# Side-chain substitutions in a nanobody designed against a Prevotella DUF721 protein

The target is a DUF721 domain-containing protein from an unclassified Prevotella, and the sequence used may be one domain of it. Its site is a helical surface that mixes hydrophobic side chains with a glutamate and asparagines. The binder is a 116-residue nanobody (VHH), numbered sequentially along its chain. All structures and binding changes here are computed, and none is confirmed by measurement.

Target sequence: MKRSEAKSLGQIIDEAINMTGQADDFNAYRLSSLWPDVVGQAINRMTTRRYVDSNHIFHVYLTSAVVKNELSFNRTALVEALNKAVGSTVITDIKFH

Starting nanobody: QVQLQESGGGLVQAGGSLRLSCAASGNIFSDYRMGWYRQAPGKEREFVAGIQSGGTRYADSVKGRFTISRDNAKNTVYLQMNSLKPEDTAVYYCAAFSTYNFNFYWGQGTQVTVSS

Predicted structure:
């Protein structure tokens, strides 16, 4: 029997789930925060919004049609660069708006 | 580092043809996407055509009329423009996009003027 002051099995399971969820949220935030380091200041200055959704797609809003077009051609390389910068596979695709 | 120089612009009658060239100095690797953009006065620069190891892509407004090609031995990219229209009048810019650092390298541009 577990100690009365110790965490119950249910509490231990809930904490593991929370830590797993926080790690996923942390990696999504970290991937988004690394955008300037991967693409540089020029492209970052043209980026108005970015976020990772629950389907592991990175959404990026750009003010330049030229940049949007060129990054769209290079989507796979960019996914690889961003995941590598985080150190884990966080996203599977990028959508440019 | 890549330096780009366009040539082949000029005045041409509607329905005519023109071939633009873009000579690159420096290394153009499979990770560089080469392309053509154009800018009419008072308008934003717009995509025309692009080429990389995976194939070619064209803006809808030029499909079937323009063809992009590359000669790796000469380190040169071409834009064959057929059935030219007055709305094709613009300064045409060669561009190289690096997948290493996600930077653009632009040429100085060449003027294309299509008279009716």

In the starting model, the binder's framework residues Tyr37, Arg45, Phe47 and Trp106 meet target Val66, Asn69, Glu70 and Phe73. From the binder's loops, Arg33 forms a salt bridge with target Glu70, Arg57 lies against target Phe73, and Phe97, Phe102 and Phe104 cover largely hydrophobic surface. Each step modifies the baseline, meaning the best design so far, and is compared with it.

## Step 1: F104A

For the binder carrying F104A, predicted association with the target is disfavored relative to the baseline. Phe104, in CDR3, packs against target Val66, Val67 and Glu70. The variant has no reliable pose, but a methyl group is probably too small to cover these valines. Phe104 stays.

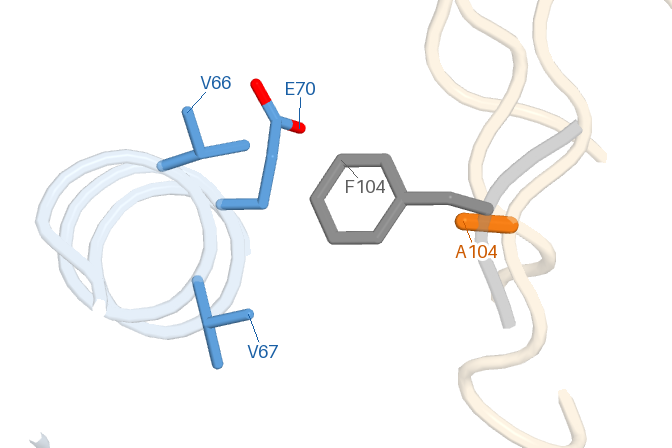
F104A beside target Val66, Val67 and Glu70, with the old side chain in gray, the new one in orange and target residues in blue. Dashes in these pictures mark polar contacts in a single prediction; a bond that most other predictions lack is treated as absent in the text.

## Step 2: T99I

Predicted affinity following T99I is essentially unchanged. Threonine and isoleucine at this CDR3 position both only graze target Asn74, so the added hydrophobicity appears to find little to bury. The substitution is not kept.

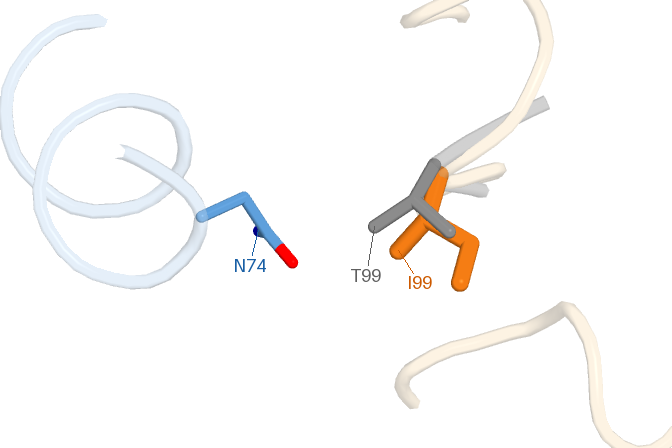
T99I near target Asn74.

## Step 3: Y32N

The computed result for Y32N is probably no real difference in affinity. Tyr32, in CDR1, has no stable contact with the target, which may be why its ring is dispensable. The variant's placement is uncertain, and the baseline stands.

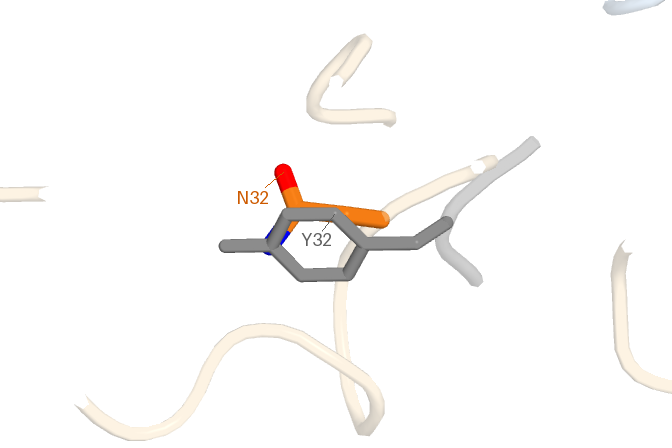
Y32N, with no target residue close enough to be drawn.

## Step 4: R33S+F97Y+F102Y

With R33S+F97Y+F102Y in place, the binder is predicted to hold the target more loosely. In CDR1, serine cannot reproduce Arg33's salt bridge to target Glu70 or its packing on Phe73. In CDR3, hydroxyls are added to Phe97, which contacts target Glu70, Leu71 and Asn74, and to Phe102, which contacts target Val38, Val39 and Leu78. No dependable pose emerges, and this step alone cannot apportion the loss. The set is dropped.

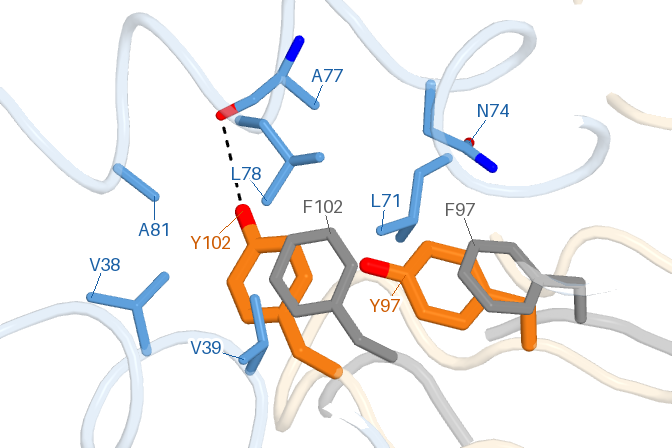
F97Y and F102Y among target Val38, Val39, Leu71, Asn74, Ala77, Leu78 and Ala81.

## Step 5: R33T+R57I+F104P

Variant R33T+R57I+F104P has decreased predicted affinity relative to the baseline. It removes the charge that pairs with target Glu70, shortens the CDR2 side chain lying on target Phe73, and replaces the ring over target Val66 and Val67 with a backbone-constraining proline. Any of these could contribute, and the variant cannot be placed with confidence. None is retained.

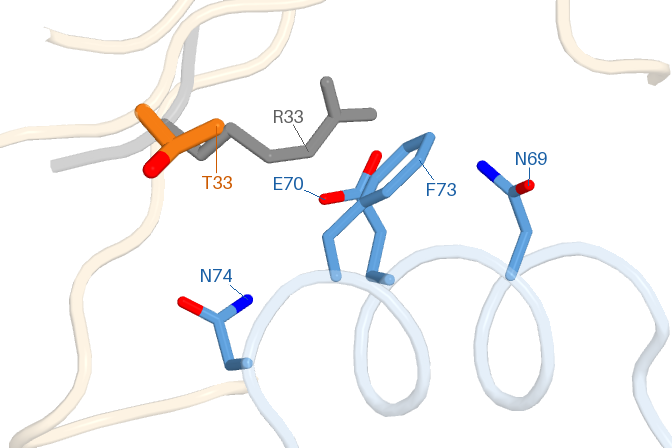
R33T near target Asn69, Glu70, Phe73 and Asn74, with the variant superimposed on the baseline pose.

## Step 6: F97Y

The F97Y variant is predicted to bind the target worse. Phe97 sits against target Glu70, Leu71 and Asn74, and tyrosine differs only by a hydroxyl. The new pose is unresolved, but a plausible inference is that this spot lacks room or a hydrogen-bond partner for that group. Phe97 remains.

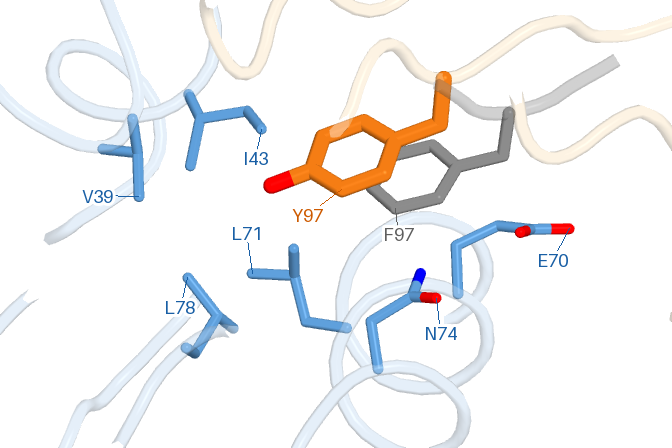
F97Y with target Val39, Ile43, Glu70, Leu71, Asn74 and Leu78.

## Step 7: T99L

For the binder carrying T99L, computed association is on par with the baseline. Thr99 makes only marginal contact with target Asn74, and the leucine variant yields no trustworthy pose. As with isoleucine, a greasier side chain alone seems to offer little here, so threonine stays.

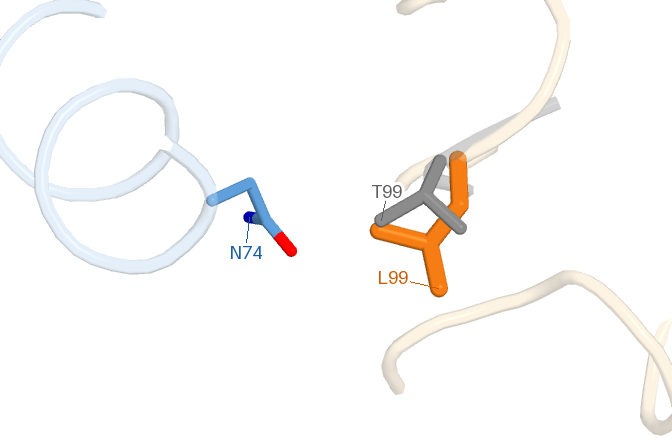
T99L near target Asn74.

## Step 8: R57N

Predicted affinity following R57N is higher. Asn57 packs on target Phe73 as the arginine does, and the binder's Gln52, also in CDR2, gains a hydrogen bond to target Asn74. The shorter, neutral side chain may let the loop settle where that bond can form. R57N enters the baseline.

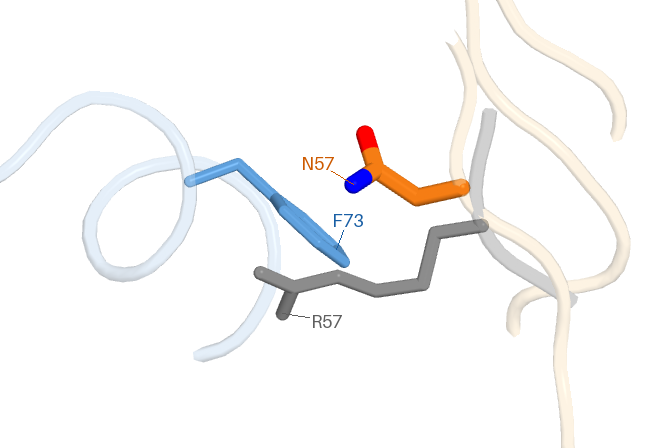
R57N against target Phe73.

## Step 9: R33G

The computed result for R33G is probably a large loss in affinity. Glycine has no side chain to pair with target Glu70 or rest on Phe73, and it may also loosen CDR1. Although the variant has no reliable pose, this isolated substitution suggests that Arg33 anchors the interface. The arginine is kept.

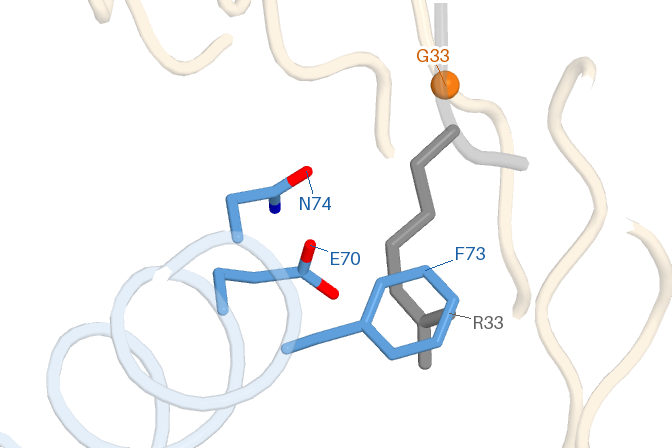
R33G with target Glu70, Phe73 and Asn74.

## Step 10: F102Y

With F102Y in place, the binder is expected to hold the target about as before. Tyr102 keeps the contacts with target Val38, Val39 and Leu78 and also reaches Ile43 and Leu71, while the binder's Phe97 and Thr99 lose their packing on target Asn74. These shifts may offset each other. The hydroxyl appears better tolerated here than at position 97, but it is not carried forward.

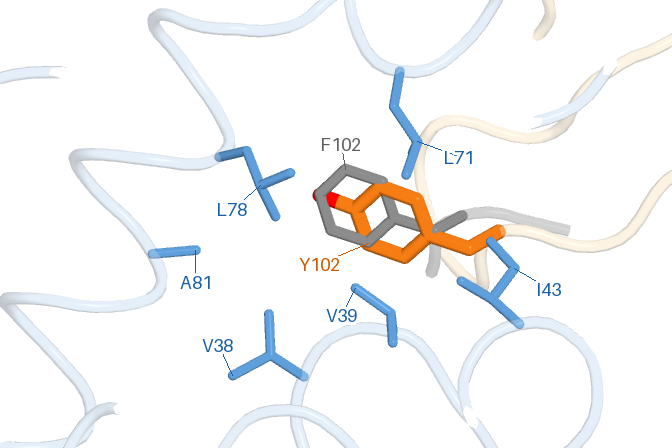
F102Y among target Val38, Val39, Ile43, Leu71, Leu78 and Ala81.

## Step 11: F104N

Variant F104N has sharply decreased predicted affinity relative to the baseline. A small polar amide replaces the ring that covers target Val66, Val67 and Glu70, and no credible pose results. Valines offer no side-chain hydrogen bonds, so burying an amide against them is likely costly. The baseline is unchanged.

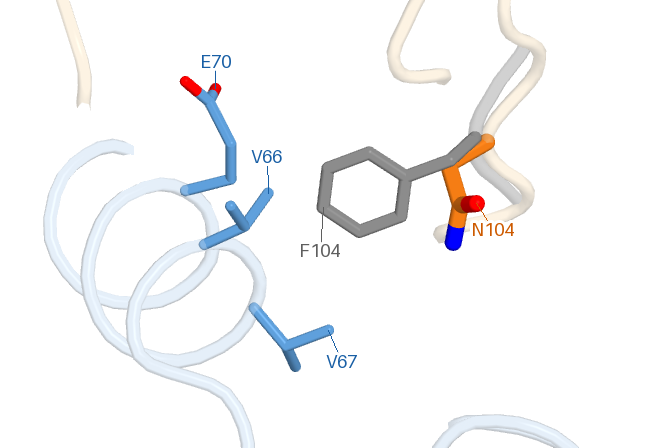
F104N beside target Val66, Val67 and Glu70.

## Step 12: N57F

The N57F variant is predicted to bind the target worse. Phe57 still packs on target Phe73, but the binder loses both the Gln52 hydrogen bond and the Thr99 packing at target Asn74. Together with the arginine result, this suggests that bulk at position 57 disturbs nearby contacts, even when it offers an aromatic pairing. Asn57 stays.

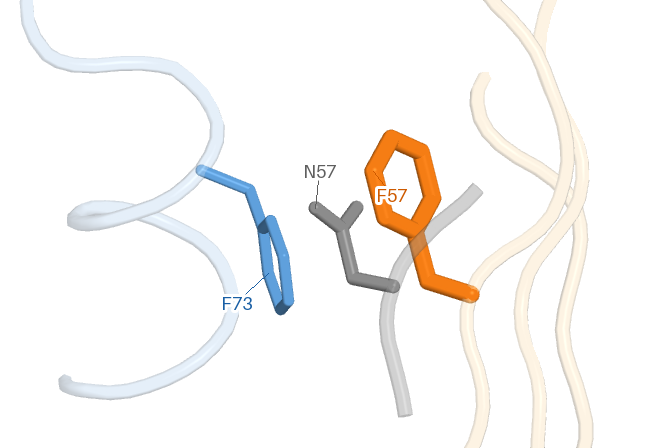
N57F against target Phe73.

## Step 13: Q52F

For the binder carrying Q52F, predicted association is disfavored relative to the baseline. Gln52 hydrogen-bonds to target Asn74, whereas Phe52 makes no lasting target contact. The ring cannot replace the amide-to-amide bond, which probably accounts for the loss. Gln52 is retained.

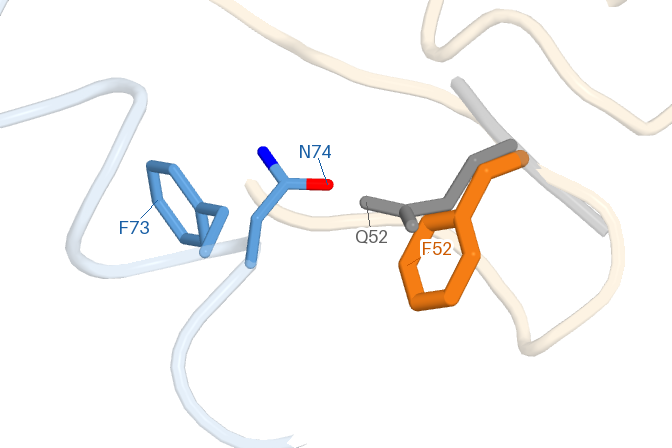
Q52F near target Phe73 and Asn74.

## Step 14: F104L

Predicted affinity following F104L is higher. Phe104 packs on target Val66, Val67 and Glu70, while Leu104 touches them only lightly, so the contacts do not explain the gain. Given the alanine and asparagine results, the position seems to need a sizeable hydrophobic side chain, and leucine may fit with less crowding than a ring. F104L joins the baseline.

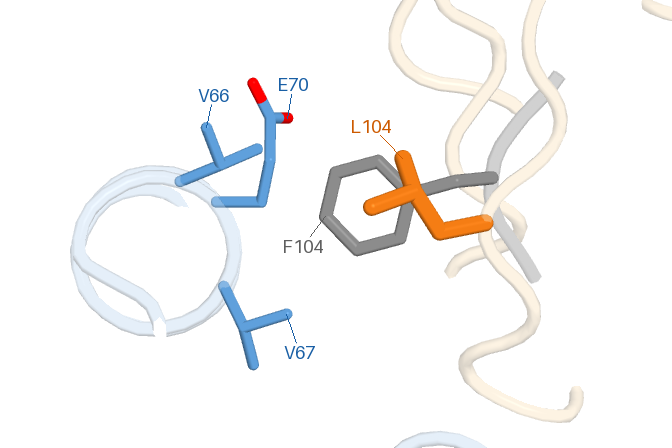
F104L beside target Val66, Val67 and Glu70.

## Step 15: S53D+T99I+Y100I

The computed result for S53D+T99I+Y100I is probably a gain in affinity. Binder positions 53, in CDR2, and 100, in CDR3, have no stable target contact before or after. Ile99 packs on target Asn74 as Thr99 does in this baseline, and the binder's Phe97 loses contact with that residue. These contacts leave the gain unexplained. T99I alone is neutral on the starting design, and no single substitution can be credited. All three are carried forward.

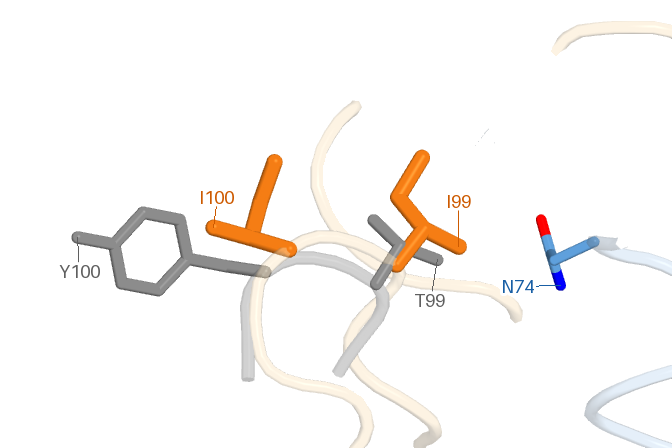
T99I and Y100I with target Asn74.

## Step 16: F102V

With F102V in place, the binder is predicted to hold the target far more loosely. In the current baseline, Phe102 rests on target Val38, Leu78 and Ala81. The variant's pose is uncertain, but valine is probably too short to fill a patch that phenylalanine and tyrosine both reach. Phe102 stays.

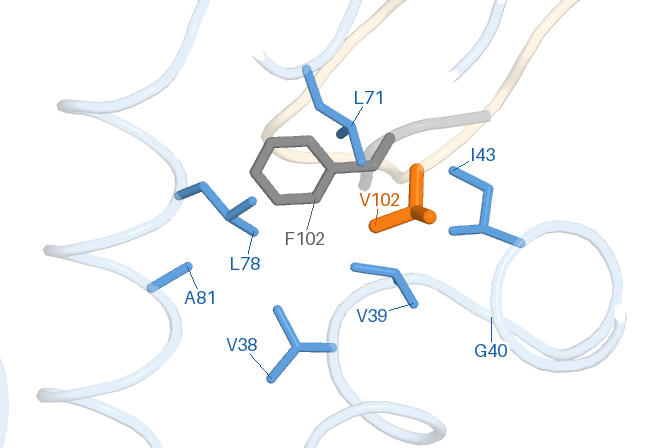
F102V near target Val38, Val39, Gly40, Ile43, Leu71, Leu78 and Ala81, with the variant superimposed on the baseline pose.

## Step 17: G55S

Variant G55S has predicted affinity matching the baseline. Neither residue at this CDR2 position engages the target consistently, and the loop appears to accommodate a small side chain. The substitution is not kept.

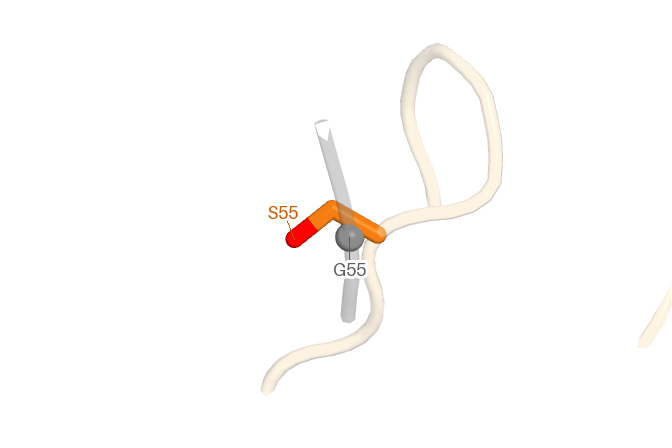
G55S, with no target residue close enough to be drawn.

## Step 18: S30G+D31I+Y32N

The S30G+D31I+Y32N variant is predicted to bind the target about as well. None of the original CDR1 residues has a stable target contact, and of their replacements only Asn32 gains one, a hydrogen bond to target Asn74. The binder's Gln52 switches its hydrogen bond from Asn74 to the backbone of target Phe73, while its Phe97 and Leu104 gain packing on target Asn74 and Glu70, respectively. This looks like a rearrangement without net benefit, and the baseline stands.

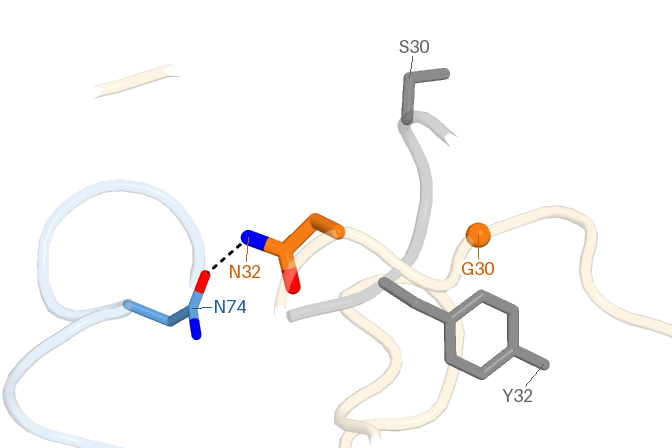
S30G and Y32N with target Asn74.

## Final design

The best design carries S53D+R57N+T99I+Y100I+F104L. It is predicted to bind far better than the starting nanobody, and its modelled interface is of moderate confidence.

Final nanobody: QVQLQESGGGLVQAGGSLRLSCAASGNIFSDYRMGWYRQAPGKEREFVAGIQDGGTNYADSVKGRFTISRDNAKNTVYLQMNSLKPEDTAVYYCAAFSIINFNLYWGQGTQVTVSS

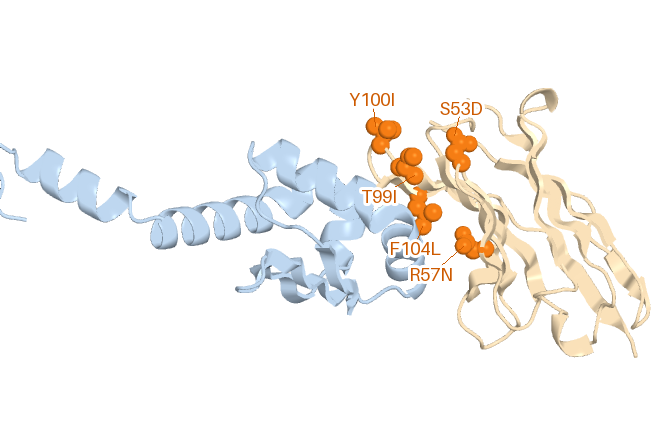
The whole final complex, with the target in pale blue, the binder in pale orange and side chains that differ from the start as orange spheres.

## What the predictions favor against this target

Around target Glu70 and Phe73, the predictions favor binder Arg33, which supplies both a salt bridge and packing. A compact asparagine at binder position 57 is preferred to arginine or phenylalanine, and it accompanies the hydrogen bond from Gln52 to target Asn74. The framework completes this face, with Tyr37 hydrogen-bonding to target Asn69 and Glu70, Phe47 lying on Asn69 and Phe73, and Trp106 on Val66. These framework roles rest on modelled contacts alone, since none is tested by substitution.

In CDR3, the predictions favor hydrophobic side chains of particular shapes: phenylalanine at 97 against target Glu70 and Leu71, an aromatic ring at 102 over target Val38, Leu78 and Ala81, and leucine at 104 near target Val66 and Val67. Asp53, Ile99 and Ile100 are supported only as a group, while binder positions 30 to 32 and 55 tolerate the substitutions tried.

The changes to avoid, on these predictions, are removing Arg33, placing phenylalanine at 52 or 57, adding a hydroxyl at 97, shrinking 102 to valine, and making 104 very small or polar.